# Design review: a minibinder against a helix-turn-helix type 11 domain-containing protein

Target sequence: MFLPVNEKQFGFWKMRRTGMTNISIANLLGITRQGVSQALRAMDEKIESSLREMAQSNKIQIEKIDVEKGVLFGRSVPFQTNAYVFVSEKHGMQVWYEHDGDCGSCDEYTKCIEFIWDFASELGIKIEKTADPTKMAEELLAKIRGLSG

Starting binder, 70 residues: GKAFFFLNFASPPALRRRLREEKDEEKIEERVREFEEDFQYNLNLTRHHPEFFQLVQDWLEEFRRIVRGR

Co-folded model of the target and the binder:
Amino acid sequence: MFLPVNEKQFGFWKMRRTGMTNISIANLLGITRQGVSQALRAMDEKIESSLREMAQSNKIQIEKIDVEKGVLFGRSVPFQTNAYVFVSEKHGMQVWYEHDGDCGSCDEYTKCIEFIWDFASELGIKIEKTADPTKMAEELLAKIRGLSG
Amino acid sequence: GKAFFFLNFASPPALRRRLREEKDEEKIEERVREFEEDFQYNLNLTRHHPEFFQLVQDWLEEFRRIVRGR
């Protein structure tokens, strides 16, 4: 819903997001590799546009965009802190802001864990599920950076 | 120490576009309610951090303009 996408193209994008190759997707669906590549290119443009649009609206200076994973790394100009924009199939478009605080006493603790865990699952990235959302988020972001090369 | 806010947003241009494209009033009302829930969550999460709380309030005001102007 939050992404105005062709459902088929989004399906191809999600498969690639978890690590499938264009050849594997094409074989699975019984279509050409060129058809998969064309659909992914179209979907990549929509994902990148959405990430850039969100960053602009939130005054986030863009450092790096990983369109295949649906993640933008940036810096919040107003708050002078790291900020991240990402696409979650389950939770929609999210902006993560680093801040000086303590997640241990957060009223929304359970929801924060759910967001991080679900996003890691959507990416096919294994992280350790702990009682510390900051630690989980740091592990996830570090692994995304390592794979984004 | 270090912590994160995990905020739920829709971009104003994307929100305007979706509200213009949707013709079913019941679906529009459902979407507005979903966004209102996101803003309430964001407000509660940031309530002790004035700068982030103001960010969420600015977005809520923009959201209200978009809904009224559709």

The site centred on a target strand running from Met93 to Gly101, which paired backbone to backbone with the binder's N-terminal strand. Side chains from the binder strand reached a hydrophobic target surface that included Trp96, Phe115, Ile116 and Leu141. The binder's first helix lay by target Glu53, its second by target Glu108, and its third by target Asn58 and Phe79.

All structures and binding effects here were computed, and none was measured. Each trial made replacements in the best binder so far, called the incumbent.

## Trial 1

Introduced into the binder, lysine 2 to threonine and alanine 14 to tyrosine compromised predicted affinity. Binder Lys2 had formed salt bridges with target Glu98 and Glu138, while Ala14 only grazed target Glu53. The variant could not be placed reliably on the target. Losing the positive charge was a plausible cause, although the two replacements were not separated.

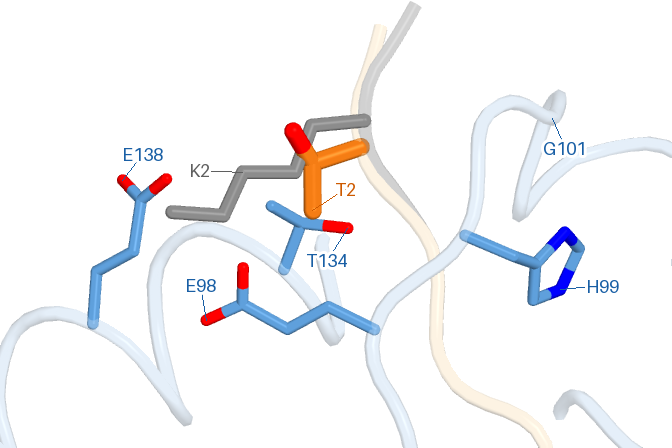
Lysine 2 to threonine, with the old side chain gray, the new one orange, and target residues including Glu98, Thr134 and Glu138 blue. Here and below, any dashes link polar atoms that lie close in one sampled model; only those that persist from model to model count as bonds in the text.

## Trial 2

With glycine 1 to glutamine and serine 11 to lysine in place, predicted binding fell. The backbone of binder Gly1 had hydrogen-bonded to target Asp100 and Gly101, and binder Ser11 had hydrogen-bonded to target Glu53 while resting against Met54. No dependable bound structure emerged to show which replacement mattered.

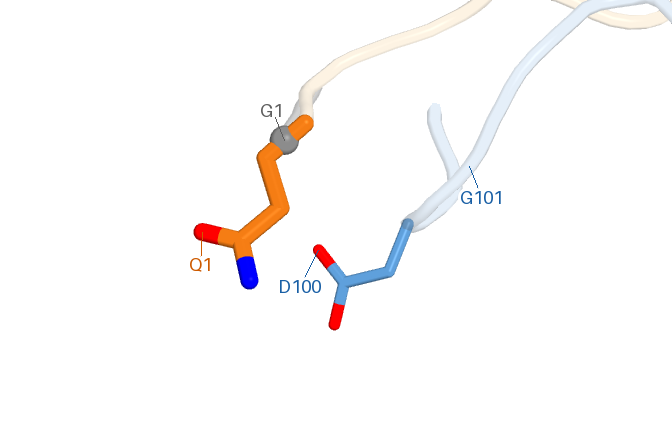
Glycine 1 to glutamine, beside target Asp100 and Gly101.

## Trial 3

Modelled binding with phenylalanine 52 to tryptophan worsened. Binder Phe52 had sat among the rings of target Phe79, Tyr97 and His99. The larger indole may not have fitted that space, though the variant's placement was too uncertain to show a clash.

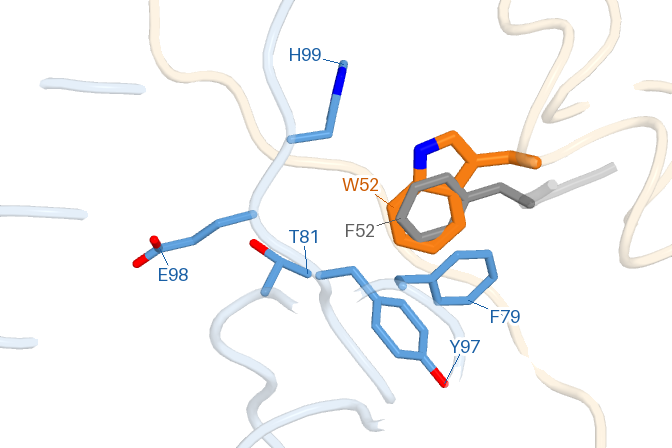
Phenylalanine 52 to tryptophan, with target Phe79, Tyr97 and His99.

## Trial 4

The variant with phenylalanine 6 to leucine and leucine 7 to isoleucine was dropped, as it was predicted to bind worse. Binder Phe6 had lain against target Trp96, Cys112, Phe115, Ile116 and Ala137. Binder Leu7 had paired with the backbone of target Val95 and touched Tyr97. Both replacements preserved hydrophobicity, yet no reliable complex resulted, suggesting that side-chain shape mattered too.

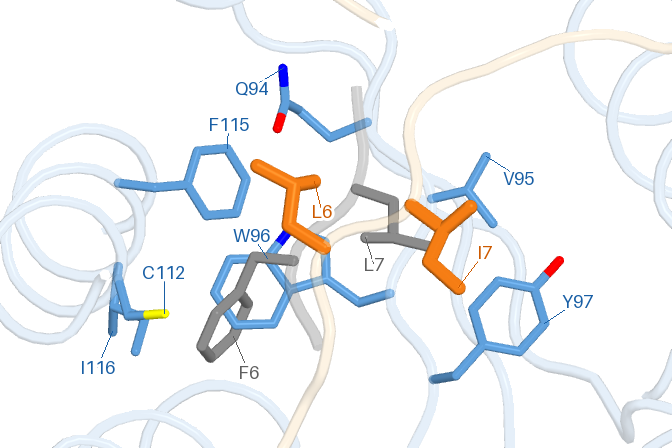
Phenylalanine 6 to leucine and leucine 7 to isoleucine, with target Val95, Trp96, Tyr97 and Phe115.

## Trial 5

Introduced together, lysine 2 to arginine and serine 11 to aspartate gave a lower computed affinity, and the binding mode was unresolved. Arginine kept the charge that had served target Glu98 and Glu138, but changed its geometry. Aspartate put an acid where binder Ser11 had bonded to target Glu53, so repulsion was another possible explanation.

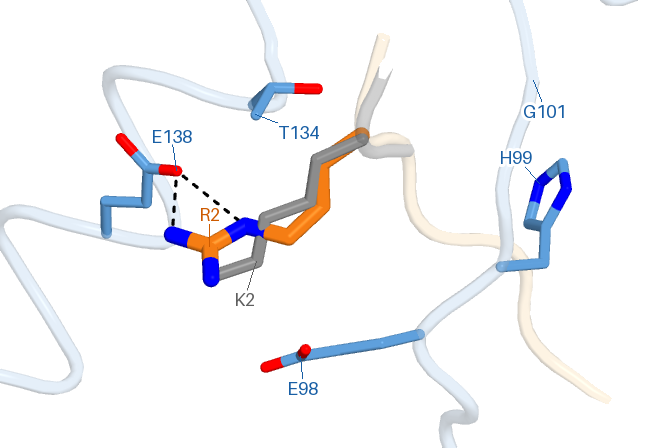
Lysine 2 to arginine, near target Glu98, Thr134 and Glu138.

## Trial 6

With alanine 3 to serine and phenylalanine 6 to leucine in place, expected binding fell. Binder Ala3 had paired with the backbone of target His99 and nestled against Gly101 and Asp102. The new contacts could not be assigned. This second loss involving leucine at binder position 6 cast suspicion on that replacement without isolating it.

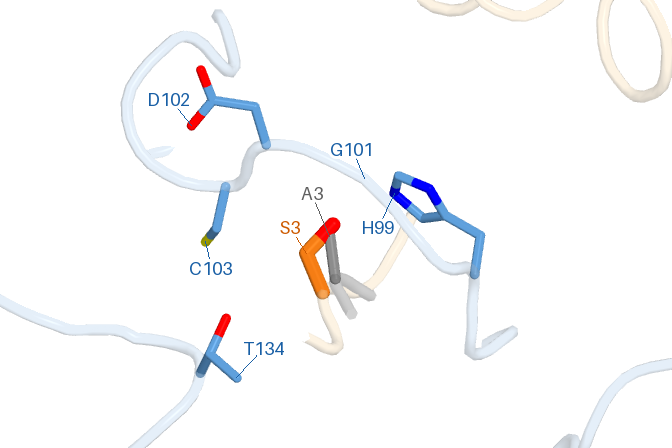
Alanine 3 to serine, with target His99, Gly101 and Asp102.

## Trial 7

Predicted binding with leucine 7 to aspartate and arginine 47 to tyrosine worsened. Binder Leu7 had leaned on target Tyr97, and binder Arg47 had formed a salt bridge with target Asp107. Aspartate is a poor strand former and tyrosine carries no positive charge, so either could have hurt. No trustworthy structure distinguished them.

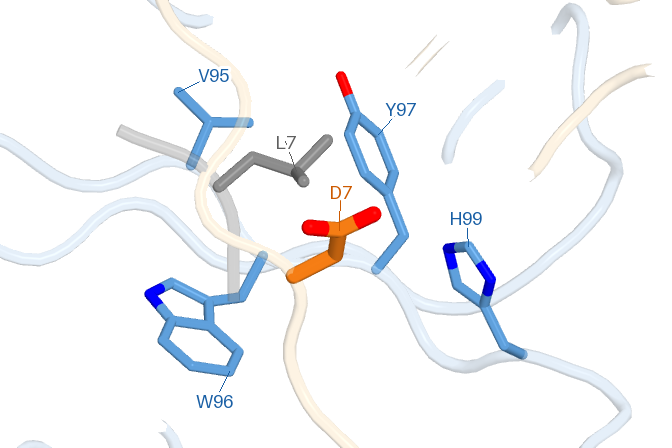
Leucine 7 to aspartate, alongside target Val95, Trp96 and Tyr97.

## Trial 8

The alanine 10 to valine variant was predicted to bind better and became the incumbent. Binder Ala10 had scarcely reached target Met54, whereas valine made contact with target Phe2. Elsewhere, binder His49 settled against target His99. A modest addition of hydrophobic surface apparently suited this loop.

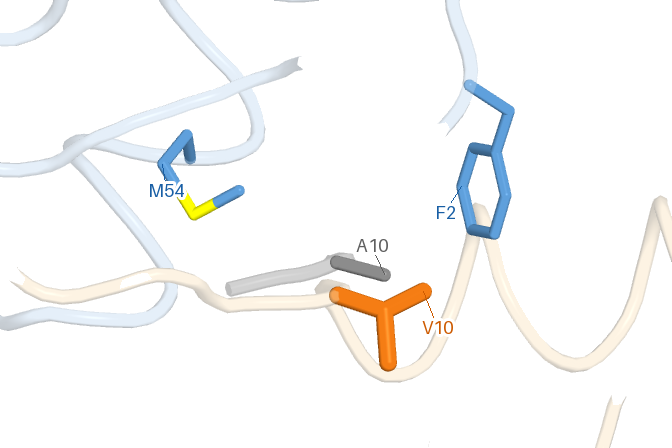
Alanine 10 to valine, with target Phe2 and Met54.

## Trial 9

Introduced into the new incumbent, phenylalanine 5 to glutamine and phenylalanine 35 to lysine reduced predicted affinity. Binder Gln5 kept the backbone bond to target Tyr97 but lost the ring's contact with His99. Binder Lys35 still touched target Phe2. Binder Asn8 switched its hydrogen bond from target Gln94 to the His91 backbone, and binder Trp59 gained target Met54. Poorer aromatic packing at either replaced position could have explained the loss.

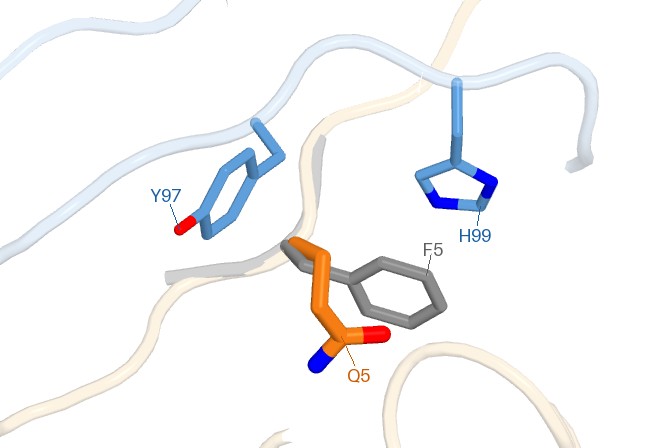
Phenylalanine 5 to glutamine, beside target Tyr97 and His99.

## Trial 10

With alanine 3 to serine in place, modelled binding stayed about level, and the incumbent was retained. Serine kept its contacts with target His99 and traded packing against Gly101 and Asp102 for a hydrogen bond to Thr134. Binder Lys2, Phe4 and Arg18 lost contacts with target Thr134, Tyr84 and Phe2, respectively. Gains and losses seemed to cancel. This pointed to leucine as the liability in trial 6, although the background now included Val10.

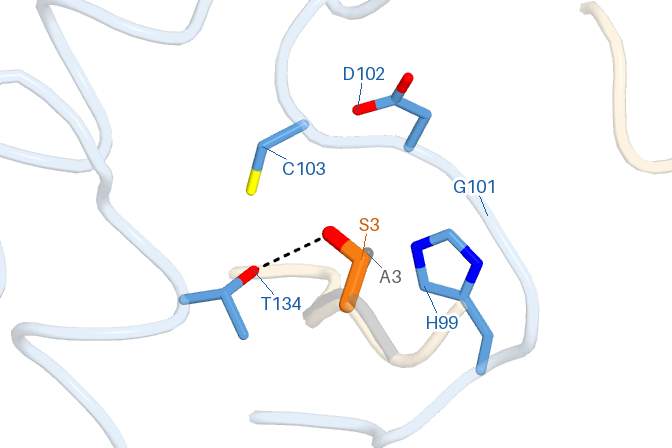
Alanine 3 to serine, with target His99, Gly101, Asp102 and Thr134.

## Trial 11

Computed binding with leucine 45 to arginine worsened sharply. Binder Leu45 had rested against target Glu108, and the variant had no well-defined placement. A nearby acid did not make arginine suitable, perhaps because this position needed compact, nonpolar packing.

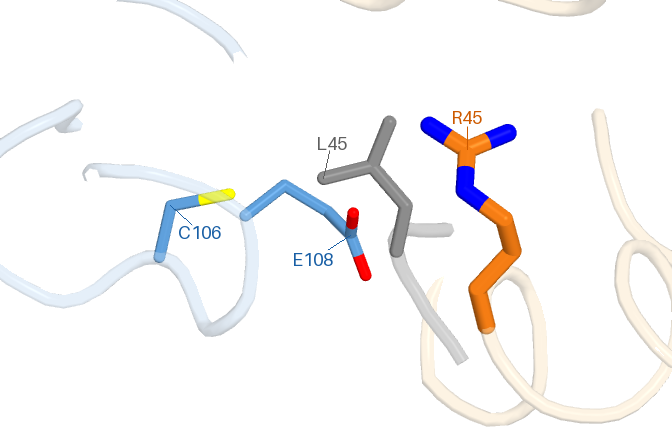
Leucine 45 to arginine, near target Cys106 and Glu108.

## Trial 12

The variant with phenylalanine 6 to isoleucine and asparagine 44 to arginine was predicted to bind far better and became the incumbent. Binder Arg44 made a salt bridge with target Glu108 where asparagine had made a hydrogen bond. Binder Ile6 retained target Trp96, Phe115 and Ile116, though not Cys112 in this comparison. Binder Trp59 gained target Met54, and binder Phe4 lost target Tyr84.

Isoleucine's β-branching favors strands, which might explain why it was accommodated where leucine apparently was not. The charge pair was also a plausible contributor, and neither replacement could be credited alone.

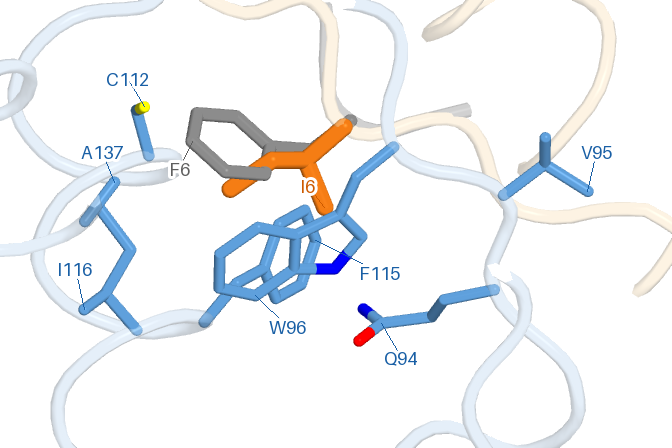
Phenylalanine 6 to isoleucine, among target Trp96, Cys112, Phe115 and Ile116.

## Trial 13

Introduced together, leucine 55 to histidine and tryptophan 59 to methionine greatly improved predicted affinity, and both were carried forward. Binder Leu55 had touched target Phe79 and Tyr97. Histidine kept the Phe79 contact and hydrogen-bonded to target Asn58 and Tyr97. Binder Met59 touched only target Ser57, where tryptophan had also covered Met54 and Asn58. Binder Phe9 gained target Asn58, while binder Ser11 lost its bond to target Glu53.

Histidine may have satisfied polar groups that leucine could not, with the slimmer methionine making room, but their effects were not separated.

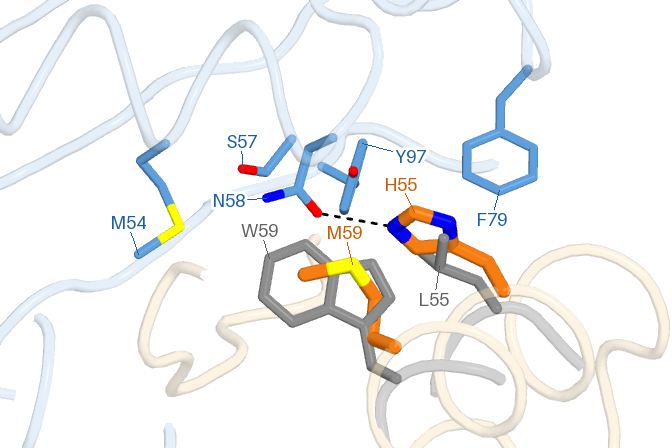
Leucine 55 to histidine and tryptophan 59 to methionine, with target Ser57, Asn58, Phe79 and Tyr97.

## Trial 14

With phenylalanine 9 to leucine and valine 10 to phenylalanine in place, predicted binding fell. Binder Leu9 kept target Val95 but lost Met54, Asn58 and the backbone bond to Met93. Binder Val10 only brushed target Met54 in this incumbent, and phenylalanine likewise made only glancing contacts. Binder Ile6 and Pro13 lost contacts, while Ser11 and Leu15 gained some. The end of the binder strand appeared less well anchored.

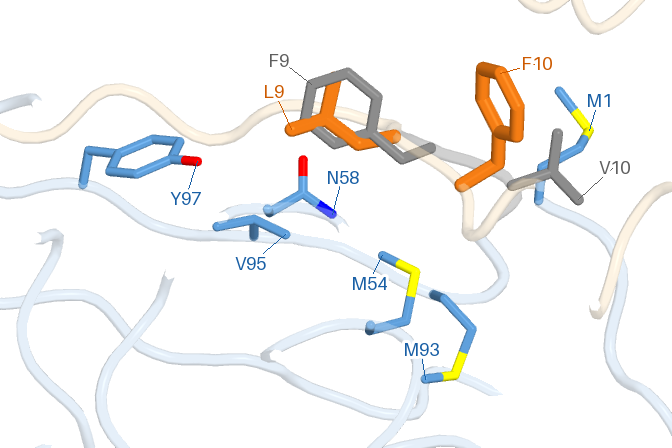
Phenylalanine 9 to leucine and valine 10 to phenylalanine, with target Met54, Asn58, Met93 and Val95.

## Trial 15

Modelled binding with serine 11 to methionine and arginine 17 to lysine worsened greatly. Binder Arg17 had formed a salt bridge with target Glu53 in the incumbent, but lysine found no lasting partner. Binder position 11 left target Met54, and the backbones of binder Val10 and Met11 bonded to target Asn58. Binder Asn8 lost target Gln94, while binder Phe4 and Phe9 each changed a partner. These shifts suggested a disturbance extending along the strand.

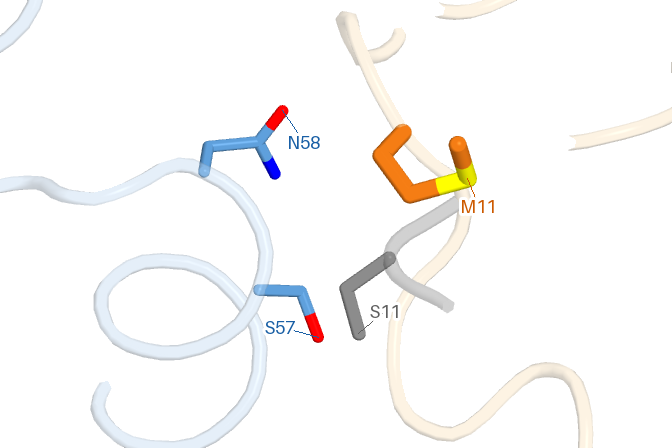
Serine 11 to methionine near target Ser57 and Asn58, with the old binder laid onto the new pose.

## Trial 16

The variant with serine 11 to methionine and arginine 18 to glutamate was dropped, with far worse predicted binding. Binder Met11 only skimmed target Met54 and Ser57. Binder Glu18 touched target Phe2, where arginine had held no stable contact in the incumbent. Binder Asn8, Val10 and Pro12 gained contacts, but Phe9 lost target Asn58 and Val95, and binder Ile6 lost target Gln94. A second large loss with methionine suggested that the loop tolerated its bulk poorly, though it was never tried alone.

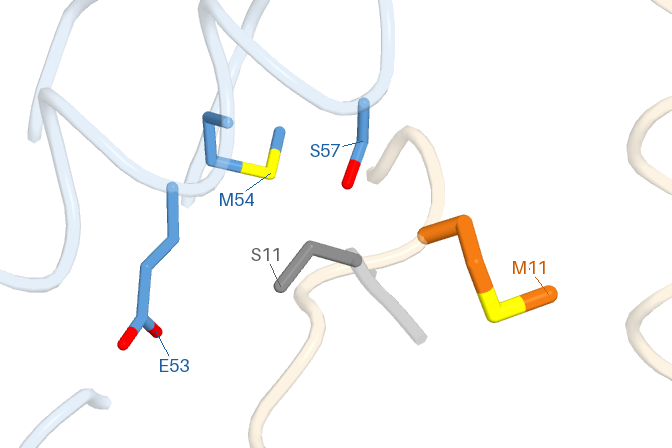
Serine 11 to methionine, with target Glu53, Met54 and Ser57.

## Trial 17

Introduced into the binder, glycine 1 to serine and valine 10 to phenylalanine severely compromised predicted affinity. Binder Ser1 kept glycine's backbone bonds and added a hydrogen bond to target Gly101. Binder Phe10, like valine, hardly reached target Met54. Binder Ser11 regained target Glu53, and binder Ile6 lost target Gln94. These contacts did not explain so large a loss.

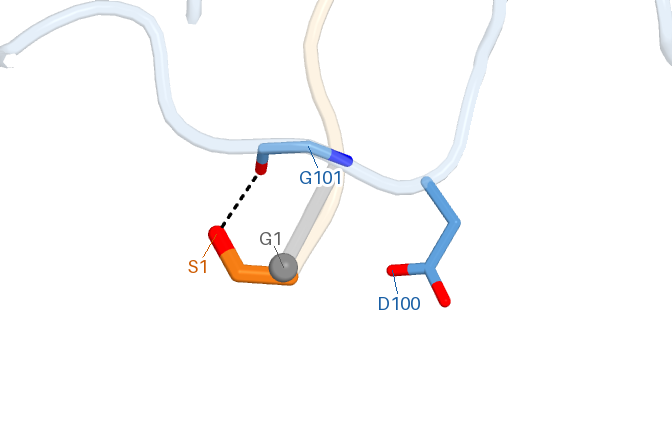
Glycine 1 to serine, beside target Asp100 and Gly101.

## The final design and what the target wants

The best design came from trial 13: GKAFFILNFVSPPALRRRLREEKDEEKIEERVREFEEDFQYNLRLTRHHPEFFQHVQDMLEEFRRIVRGR

It carried Ile6, Val10, Arg44, His55 and Met59, and was predicted to bind far better than the start, with a confidently modelled interface.

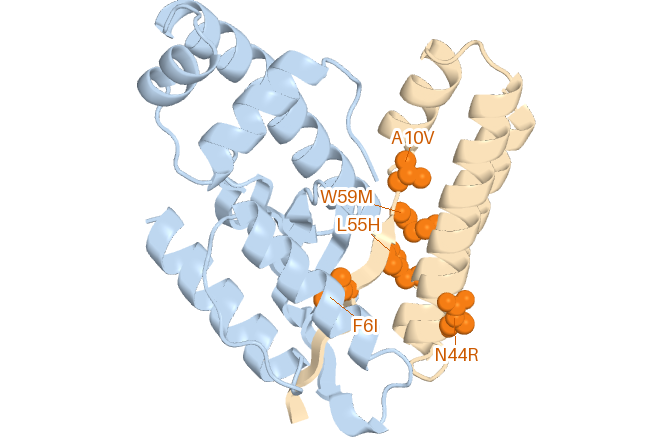
The whole final complex, with the target pale blue, the binder pale orange, and side chains that differ from the start as orange spheres.

The predictions favored a binder strand paired along target Met93 to Gly101. In the best design it began with glycine, offered Lys2 to target Glu138, and held a small residue at position 3, where alanine and serine had fared alike. Binder Phe4, Phe5, Ile6, Leu7 and Phe9 supplied hydrophobic packing, with Ile6 also reaching target Gln94 and Cys112 in the final model. The following loop did best with valine at 10 and serine at 11.

Around the strand, the favored binder paired Arg17, Arg44 and Arg47 with target Glu53, Glu108 and Asp107, respectively. It kept nonpolar leucine at 45 and phenylalanine at 52, and combined Met59 with a hydrogen-bonding His55 facing target Asn58 and Tyr97.

The clearest binder residues to avoid were arginine at 45 and tryptophan at 52, each predicted to weaken binding on its own. Leucine at 6, phenylalanine at 10 and methionine at 11 were each disfavored twice, but always alongside another replacement, so those warnings remained inferences.